Antibody Fv substitutions against a DUF2783 domain-containing protein

The site on this Rhodospirillaceae DUF2783 domain-containing protein poses a problem of mixed chemistry. Its helices present hydrophobic side chains beside both acidic and basic ones. A binder has to cover the nonpolar surface without stranding the neighbouring charges away from water and from any partner.

Target sequence: MPTNRDIFTNANELIKEHGEDASIYAAMMADELLDQGDMDGVAVWKRILKAVDELLSEDRPEGTKVH

Starting Fv: VH: QVQLLQGGAGLLKPSETLSLTCAVYGGSVSDYYWSWIRQPPGKGLEWIGEISKSRRTKYNPSLESRISISVDTSKNQVFLRVRFVTAADTAVYFCSGRGYEPEPLRLVDIWGQGTMVTVSS VL: DIVMTQSPLSLPVTPGEPASISCRSSQSYDEIDGYSRLVWYLQKPGQAPHLLIYLAKTRASGVPGRFSGSGSGTDFTLKISRVEVEDVGVYYCMQSAQGPGTFGQGTKLEIK

In silico complex, binder last:
């Protein structure tokens, strides 16, 4: 099971690659793994999604969007 | 752009089987999760069920014994069946597709126009 | 099943004024699946619903910036910073994170 440090490292890498869209990417991965029945993968990607959401909230004013 | 066209019988007698179709244009039925939602006249939305890309189904527990959702890839269509209908099944029925599209990465959420279904009392 | 409770159920608003709609879930997303997969829909008169917000706070394509979503756990909010006449309709929150999908009762936004 990945550590919280591993989860935040992956979340930061996603934000680096996808910016504000990192949360969408993580949600997509969780949805795909759920459809495959990979519950361990779902759990990991839910943690990544939560970490992405926390990191993006800390770094911007409410309502600001990249687009 | 993906578009949905709904079809099927709109007037039923009690105990009959409701059969609705949702034809998918401009995309593949295999790329989306499909849901059916209904709305009795003047009331709110009620989720009926969904079918995943891998054909896993999930149904509203209050309707589960009477509901069937399926996909036919050769026809590029989604189907809803509701067995043993009563007047309580009178509603507008919607099909809805959701999936992720790249560049830009986004959730796509597409709804059919709705089909009014009336079950005579 | 998760019950979604909206308030208010009726929301008369003067154009140009803000609006706020609350959605409360019967179970915390943090305890159920660890992230907020809450969705907001608008159903304009005579139309099918269309997506406004997903993942609790992400605006769908084409949705004006005056719409914003927030919240986590059991409490979620949709805000319209300045209501326009085209915003009339019924707003629904919806969840599908655990168990069967469920909608809130709807909030009818009207111009007074």
């Amino acid at each position: 099971m990945p550590t919280n440090r591993d989860i935040f490292t992956n979340a930061n890498e996603l934000i680096k690659e996808h910016g504000e869209d990192a949360s969408i990417y993580a949600a997509m991965m969780a949805d795909e793994l759920l459809d495959q029945g990979d519950m361990d993968g779902v759990a990991v990607w839910k943690r990544i999604l939560k970490a992405v959401d926390e990191l993006l909230s800390e770094d911007r004013p409410e309502g600001t969007k990249v687009h | 752009q993906v578009q949905l066209l709904q079809g099927g019988a709109g007037l039923l007698k009690p105990s009959e089987t409701l059969s609705l179709t949702c034809a998918v244009y401009g995309g593949s039925v295999s790329d989306y999760y499909w849901s059916w939602i209904r709305q009795p006249p003047g009331k709110g939305l009620e989720w009926i069920g969904e079918i995943s890309k891998s054909r896993r189904t999930k149904y509203n527990p209050s309707l589960e014994s009477r509901i069937s959702i399926s996909v036919d890839t050769s026809k590029n269509q989604v189907f809803l069946r509701v067995r043993f209908v009563t007047a309580a099944d009178t509603a507008v029925y919607f099909c809805s597709g959701r999936g992720y599209e790249p560049e830009p990465l986004r959730l796509v959420d597409i709804w059919g126009q709705g089909t009014m279904v009336t079950v005579s009392s | 099943d998760i019950v979604m409770t909206q308030s208010p159920l009726s929301l008369p608003v003067t154009p140009g004024e803000p609006a706020s709609i609350s959605c409360r879930s019967s179970q915390s997303y943090d305890e159920i699946d660890g992230y907020s997969r809450l969705v907001w829909y608008l159903q304009k008169p005579g139309q099918a619903p269309h997506l406004l917000i997903y993942l609790a706070k992400t605006r769908a394509s084409g949705v004006p910036g005056r719409f914003s979503g927030s919240g986590s756990g059991t409490d979620f909010t949709l805000k319209i910073s300045r209501v326009e006449v085209e915003d009339v309709g019924v707003y629904y929150c919806m969840q599908s994170a655990q168990g069967p999908g469920t909608f809130g009762q709807g909030t009818k936004l009207e111009i007074k």

Nothing here is measured in a lab: structures and outcomes alike are computed. Binder residues carry H: for the heavy chain or L: for the light chain, numbered sequentially along each, and target residues have no prefix.

In the starting model, CDR-H2 gathers around Asp35, while CDR-H3 and CDR-L2 cover the hydrophobic patch around Ile24 and Met28. CDR-L1 reaches Asp31, Lys46 and Leu49. Each candidate is built from and compared with the parent, meaning the best design so far.

The H:Ser54→Thr candidate is set against the parent, and its predicted binding is indistinguishable. This CDR-H2 serine hydrogen-bonds to Asp35 through both side chain and backbone. Threonine keeps those bonds and adds some packing on Asp35, so the extra methyl group seems to fit without offering an advantage. The serine stays.

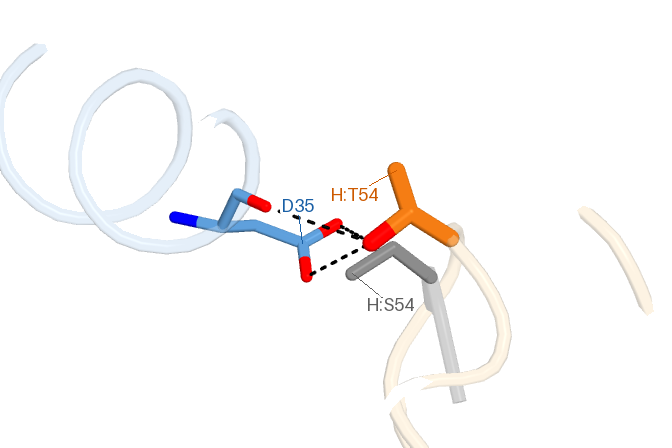
H:Ser54→Thr beside target Asp35, with the old side chain in gray, the new one in orange and target residues in blue. Each close-up shows one of several predicted models, with close polar atoms joined by dashes; only those that persist from model to model count as bonds in the text.

L:Ile32→Val, in CDR-L1, matches the parent in predicted binding. Neither side chain makes steady contact with the target in these models. A salt bridge from H:Lys53 to Glu32 disappears elsewhere, with no evident cost. The substitution is not carried forward.

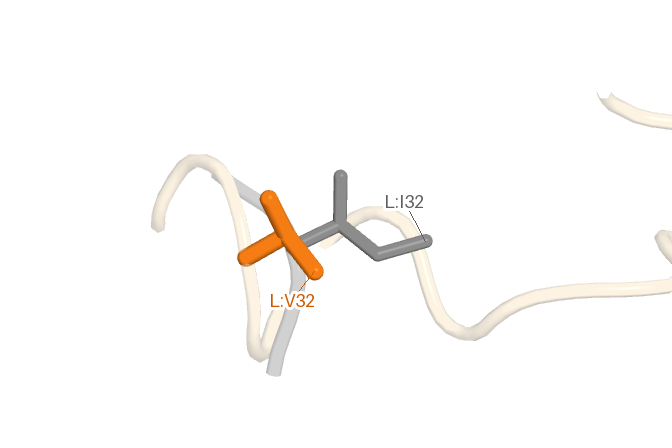
Close-up of L:Ile32→Val, with no target residue near enough to be drawn.

Judged against the parent, L:Lys57→Ser has a looser predicted hold on the target. The CDR-L2 lysine forms a salt bridge with Asp53, whereas serine, short and uncharged, makes no lasting contact. Losing that charge pair is the likely cost, and the lysine is kept.

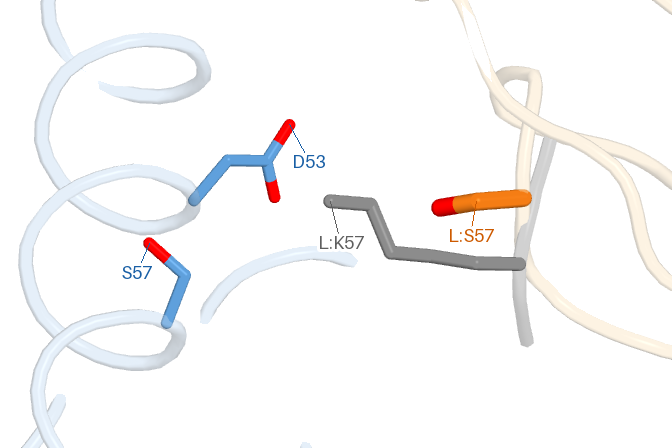
L:Lys57→Ser with target Asp53 and Ser57.

Carrying L:Leu55→Ala, the modelled complex appears less stable than the parent's. This CDR-L2 leucine lies against Ile24 and Ala27, and a lone methyl group would be expected to cover much less of them. The alanine candidate's placement on the target is too uncertain to confirm that explanation. Leucine remains.

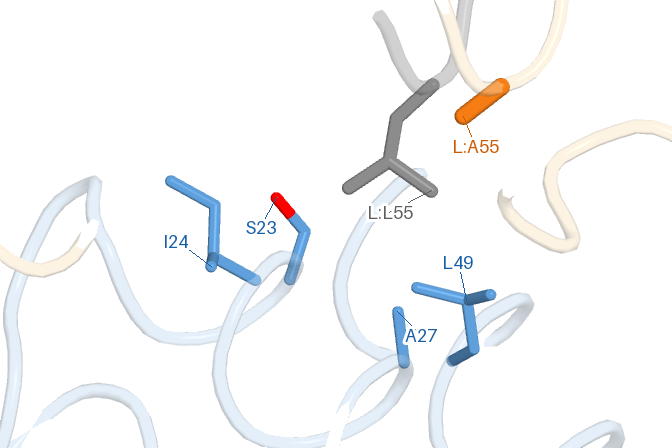
L:Leu55→Ala with target Ser23, Ile24, Ala27 and Leu49.

With H:Pro102→Arg, the binder is predicted to hold the target more firmly. The CDR-H3 proline has no consistent contact, but arginine reaches Met28 and packs against it. Its long aliphatic stem can cover nonpolar surface while the charged tip stays exposed, which may explain the gain, though removing a proline could also alter the loop. This candidate becomes the parent.

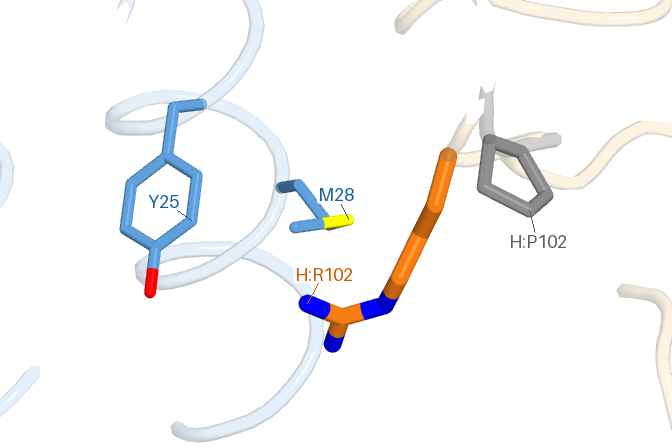
H:Pro102→Arg with target Tyr25 and Met28.

For L:Leu55→Ser, the predicted binding outlook is negative. Leucine's packing on Ile24 and Ala27 gives way to glancing contact with Ala27 and Leu49, and the nearby L:Tyr54 and L:Thr58 also lose Ile24. New contacts from H:Lys53 to Asp35 and from L:Ile32 to Arg47 do not make up for it. Together with the alanine result, this suggests that the position needs hydrophobic bulk, and leucine again stays.

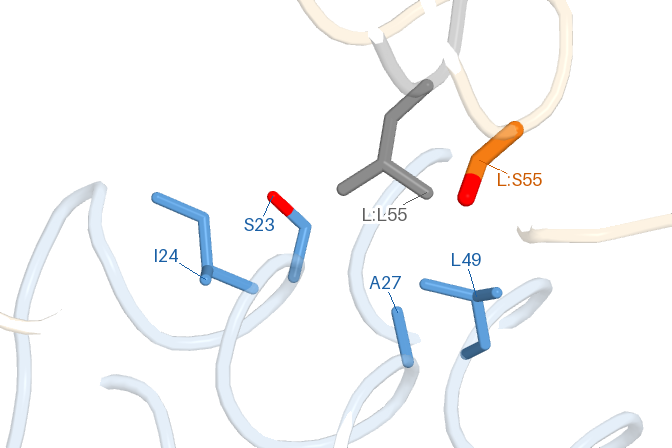
L:Leu55→Ser with target Ser23, Ile24, Ala27 and Leu49.

Set against the parent, L:Ser36→Tyr shows superior predicted binding. The CDR-L1 serine has no steady partner. Tyrosine spans Ala27, Ala30, Asp31, Lys46 and Leu49, and hydrogen-bonds to the side chain and backbone of Asp31. Small alanines plausibly leave room here for a ring.

Its surroundings change too: L:Ile32 packs on Lys46, L:Asp33 pairs with Lys46, and L:Lys57 regains its bridge to Asp53, while L:Tyr35 gives up Ala30 and Lys46. The benefit may therefore come from how the loop sits as well as from the ring itself. This candidate is the new parent.

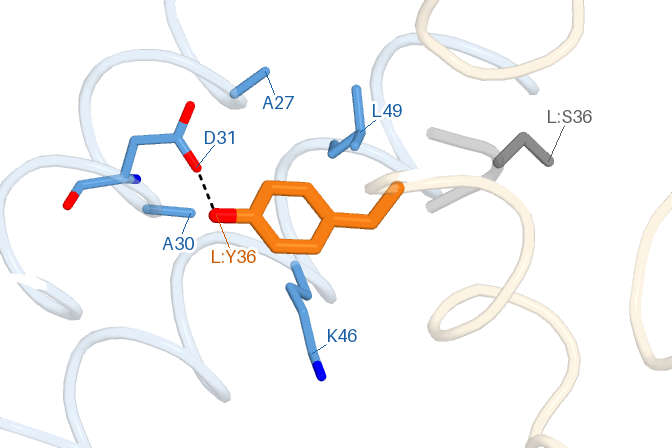
L:Ser36→Tyr with target Ala27, Ala30, Asp31, Lys46 and Leu49.

H:Pro104→Ser/L:Thr58→Ile underperforms the parent by a wide margin in predicted binding. Neither proline nor serine at H:104, in CDR-H3, holds a steady contact, and isoleucine at L:58, in CDR-L2, rests on Ile24 as threonine does. The losses lie elsewhere: H:Leu105 leaves Ile24, and the L:Lys57 bridge to Asp53 breaks. This pair alone cannot show which substitution is responsible, and both are dropped.

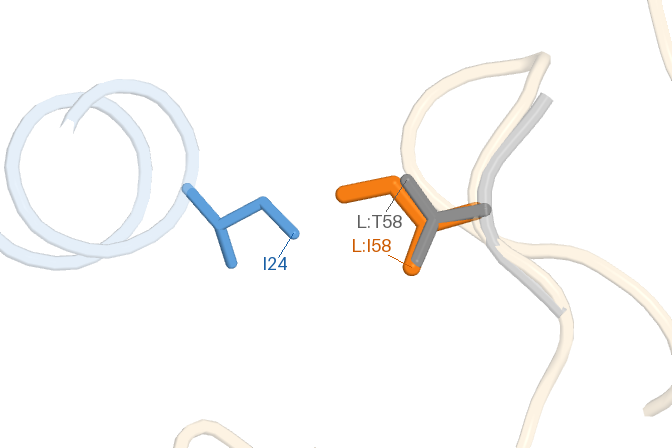
L:Thr58→Ile with target Ile24, the old binder laid onto the new pose.

Judged against the parent, H:Arg56→Phe/L:Tyr36→Leu has a far looser predicted hold. The CDR-H2 arginine lies against Asp35, and phenylalanine, with no charge or hydrogen-bonding group to offer, loses that contact. Leucine at L:36 keeps Lys46 and Leu49 but gives up both alanines and Asp31. H:Lys53 gains a backbone hydrogen bond to Asp35. Either loss could matter, and the parent is unchanged.

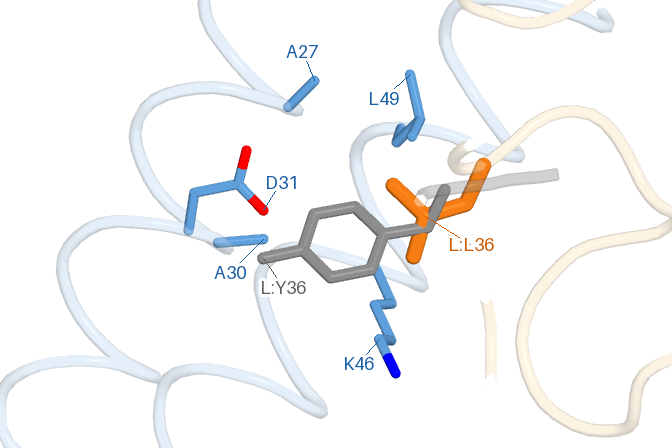
L:Tyr36→Leu with target Ala27, Ala30, Asp31, Lys46 and Leu49.

Carrying L:Tyr36→Phe/L:Gly101→Ser, the modelled complex appears about as stable as the parent's. Phenylalanine holds none of the tyrosine's contacts steadily, and L:101, in CDR-L3, has no regular partner before or after. The only gain is packing of L:Asp33 on Lys46, so the contacts do not explain why the loss is tolerated. Neither substitution is kept.

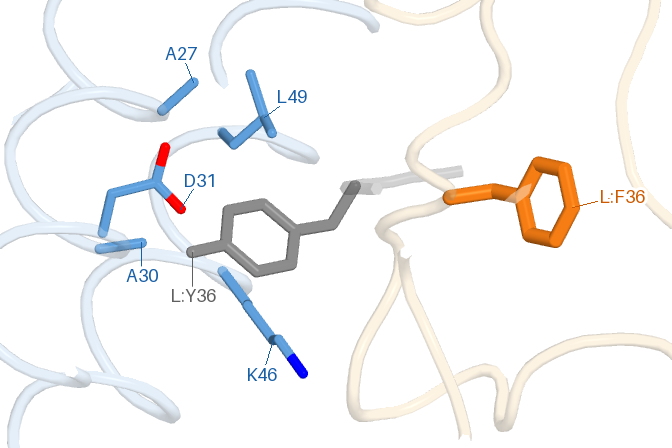
L:Tyr36→Phe with target Ala27, Ala30, Asp31, Lys46 and Leu49.

With H:Pro104→Ser alone, the binder is predicted to hold the target far less firmly. Serine only grazes Asp21, and the proline it replaces has no steady contact to lose. Yet H:Leu105 again comes off Ile24, L:Asp33 loses its bridge to Lys46, and L:Tyr36 loses Ala30. Proline restricts the backbone, so it probably shapes CDR-H3 to present the leucine next door, and it is retained. This substitution is enough to account for the earlier drop with L:Thr58→Ile, whose own effect remains unknown.

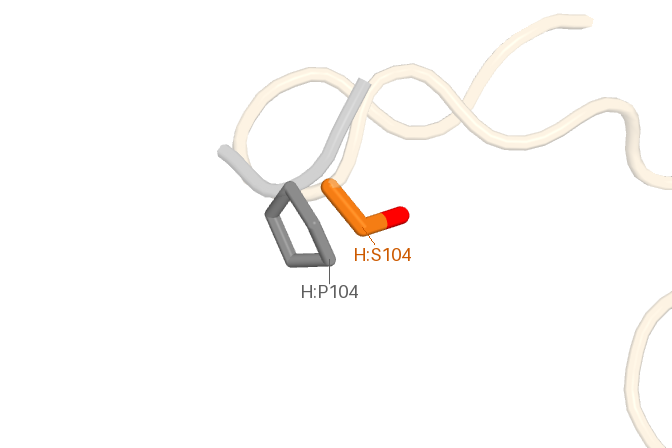
Close-up of H:Pro104→Ser, with no target residue within drawing range.

For H:Lys53→Asn/H:Leu105→Trp, the predicted binding outlook is negative. Lysine and asparagine at H:53, in CDR-H2, both just brush Asp35. Tryptophan at H:105, in CDR-H3, covers the same residues as leucine, namely Asp21, Ile24, Tyr25 and Met28, but H:Arg102 loses Met28. The larger ring may crowd the loop, although removing a positive charge near an acidic surface could also contribute. Both substitutions are set aside.

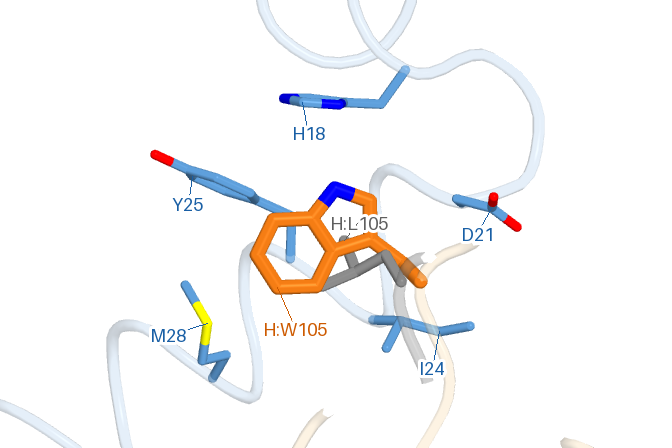
H:Leu105→Trp with target His18, Asp21, Ile24, Tyr25 and Met28.

Set against the parent, L:Ile32→Val/L:Tyr36→Phe is indistinguishable in predicted binding. Valine extends the isoleucine's contact with Lys46 to Leu49 and Lys50. Phenylalanine this time packs on Ala27, Ala30, Asp31 and Leu49, but loses Lys46 and, lacking a hydroxyl, the hydrogen bonds to Asp31. Those bonds look dispensable, unless the valine is compensating for them. The parent stays.

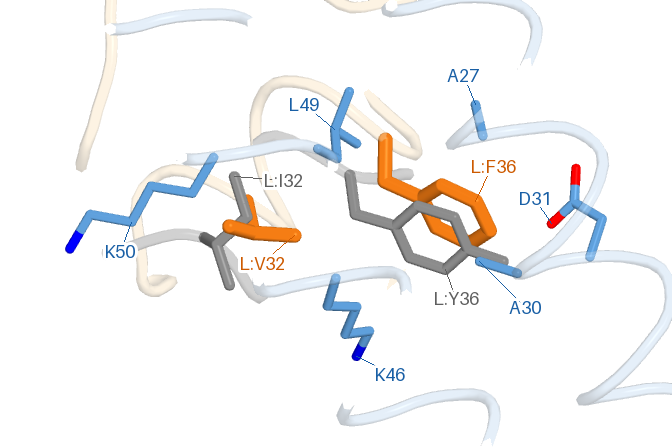
L:Ile32→Val/L:Tyr36→Phe with target Ala27, Ala30, Asp31, Lys46, Leu49 and Lys50.

H:Leu105→Asp/H:Arg106→Lys, both in CDR-H3, falls far short of the parent in predicted binding. Aspartate hydrogen-bonds to His18 but abandons Ile24, Tyr25 and Met28, and places its negative charge close to that of Asp21. Lysine loses the arginine's faint contact with Ile24, and L:Tyr36 slips off Ala27 and Leu49. Lost hydrophobic cover and charge repulsion make the aspartate the likelier cause, though it is not tested alone. The pair is dropped.

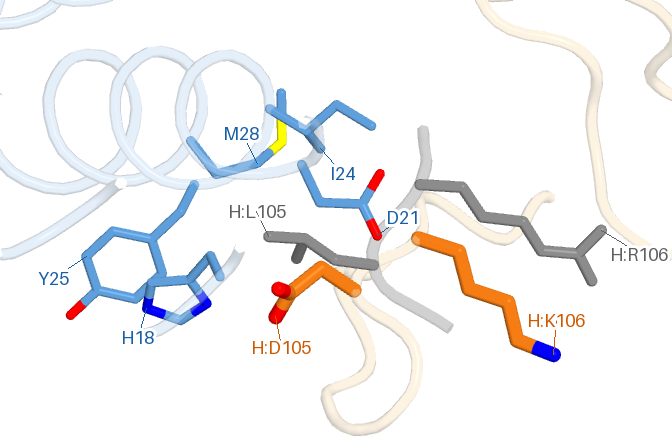
H:Leu105→Asp/H:Arg106→Lys with target His18, Asp21, Ile24, Tyr25 and Met28.

Judged against the parent, the predicted hold of H:Ser54→Arg/L:Arg37→Trp is neither firmer nor looser. Arginine at H:54 keeps the bond from its backbone to Asp35 and trades the serine's other hydrogen bonds for packing on Asp35 and Gln36. Tryptophan at L:37, in CDR-L1, replaces a salt bridge to Asp31 with packing on Ala27 and Asp31, while L:Ile32 loses Lys46. New packing may offset the lost polar contacts, or those contacts may contribute little. Neither substitution is carried forward.

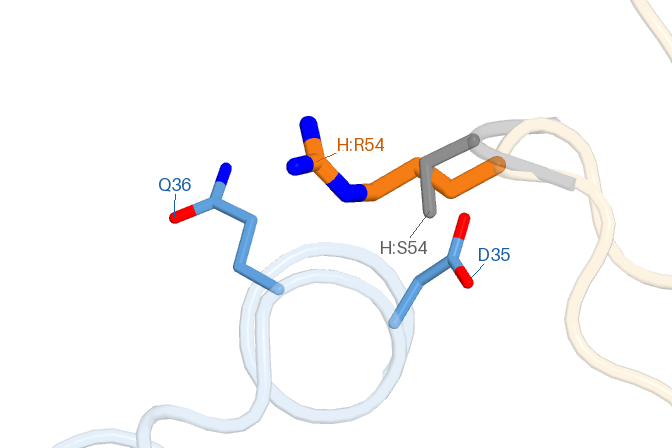
H:Ser54→Arg with target Asp35 and Gln36.

Carrying L:Arg37→Asn, the modelled complex appears as stable as the parent's. The salt bridge to Asp31 goes, and asparagine puts no steady contact in its place. That bridge seems to add little, perhaps because other binder residues also hydrogen-bond to Asp31. With nothing gained, the arginine stays.

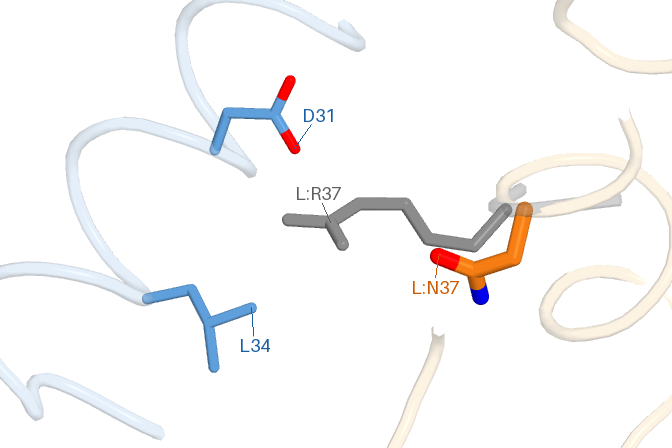
L:Arg37→Asn with target Asp31 and Leu34.

With L:Tyr36→Leu alone, the binder is predicted to hold the target about as firmly as the parent does. Leucine retains only the contact with Leu49, so the tyrosine's advantage over serine may owe more to bulk in the loop than to any particular bond. The result also points to H:Arg56→Phe as the source of the large loss in the earlier pair, alone or through the combination. Tyrosine is retained.

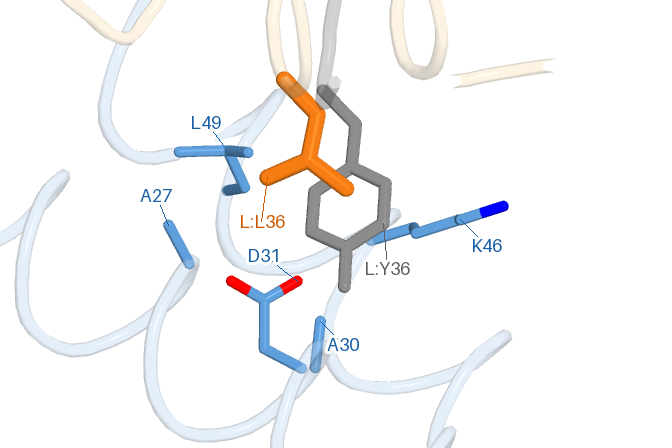
L:Tyr36→Leu on its own, with target Ala27, Ala30, Asp31, Lys46 and Leu49.

For H:Ser52→Thr/L:Ile32→Val, the predicted binding outlook is positive. Threonine in CDR-H2 preserves the serine's hydrogen bond to Asp35 and adds packing against it. Valine keeps the contact with Lys46 and adds Lys50. The valine's earlier neutral results hint at a role for the threonine, but they come from other backgrounds, so the credit belongs to the pair. This candidate becomes the parent.

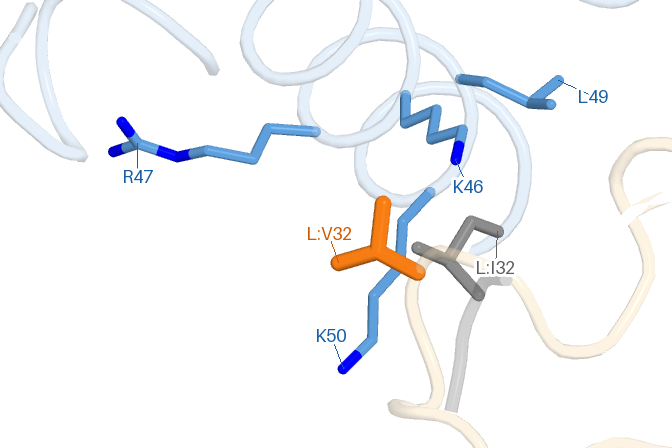
L:Ile32→Val with target Lys46, Arg47, Leu49 and Lys50.

The best design overall carries H:Ser52→Thr/H:Pro102→Arg/L:Ile32→Val/L:Ser36→Tyr. Its predicted binding is far better than that of the starting Fv, and its interface is modelled with confidence. In this model H:Arg102 also forms a salt bridge with Glu32, and L:Glu31 forms one with Lys50.

Final Fv: VH: QVQLLQGGAGLLKPSETLSLTCAVYGGSVSDYYWSWIRQPPGKGLEWIGEITKSRRTKYNPSLESRISISVDTSKNQVFLRVRFVTAADTAVYFCSGRGYEREPLRLVDIWGQGTMVTVSS VL: DIVMTQSPLSLPVTPGEPASISCRSSQSYDEVDGYYRLVWYLQKPGQAPHLLIYLAKTRASGVPGRFSGSGSGTDFTLKISRVEVEDVGVYYCMQSAQGPGTFGQGTKLEIK

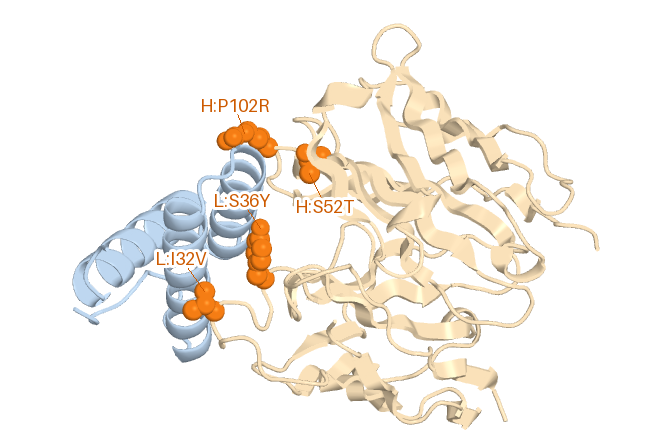
The whole final complex, with the target in pale blue, the binder in pale orange and side chains that differ from the start as orange spheres.

The predictions favor a binder that keeps the hydrophobic patch of Ile24, Tyr25, Ala27 and Met28 covered. That means leucine at L:55 and H:105, supported by H:Tyr100, with arginine at H:102 reaching Met28 and proline at H:104 apparently holding the loop in shape. At L:36 they favor a bulky side chain over serine. Tyrosine makes the fullest set of contacts there, but leucine does about as well, as does phenylalanine in the pairs tested.

Around this core, they favor polar groups at Asp35, with a hydroxyl at H:52 and arginine at H:56, and threonine at H:52 together with valine at L:32. Lysine at L:57 suits Asp53, and acidic residues in CDR-L1 face Lys46 and Lys50 in the final model. H:54 and L:37 appear tolerant, so not every modelled hydrogen bond or salt bridge needs preserving.

The changes to avoid, on these predictions, are small residues at L:55, serine at H:104 and serine at L:57. On the less direct evidence of paired substitutions, phenylalanine at H:56 and an acid at H:105 beside Asp21 are also disfavored, and tryptophan at H:105 is doubtful.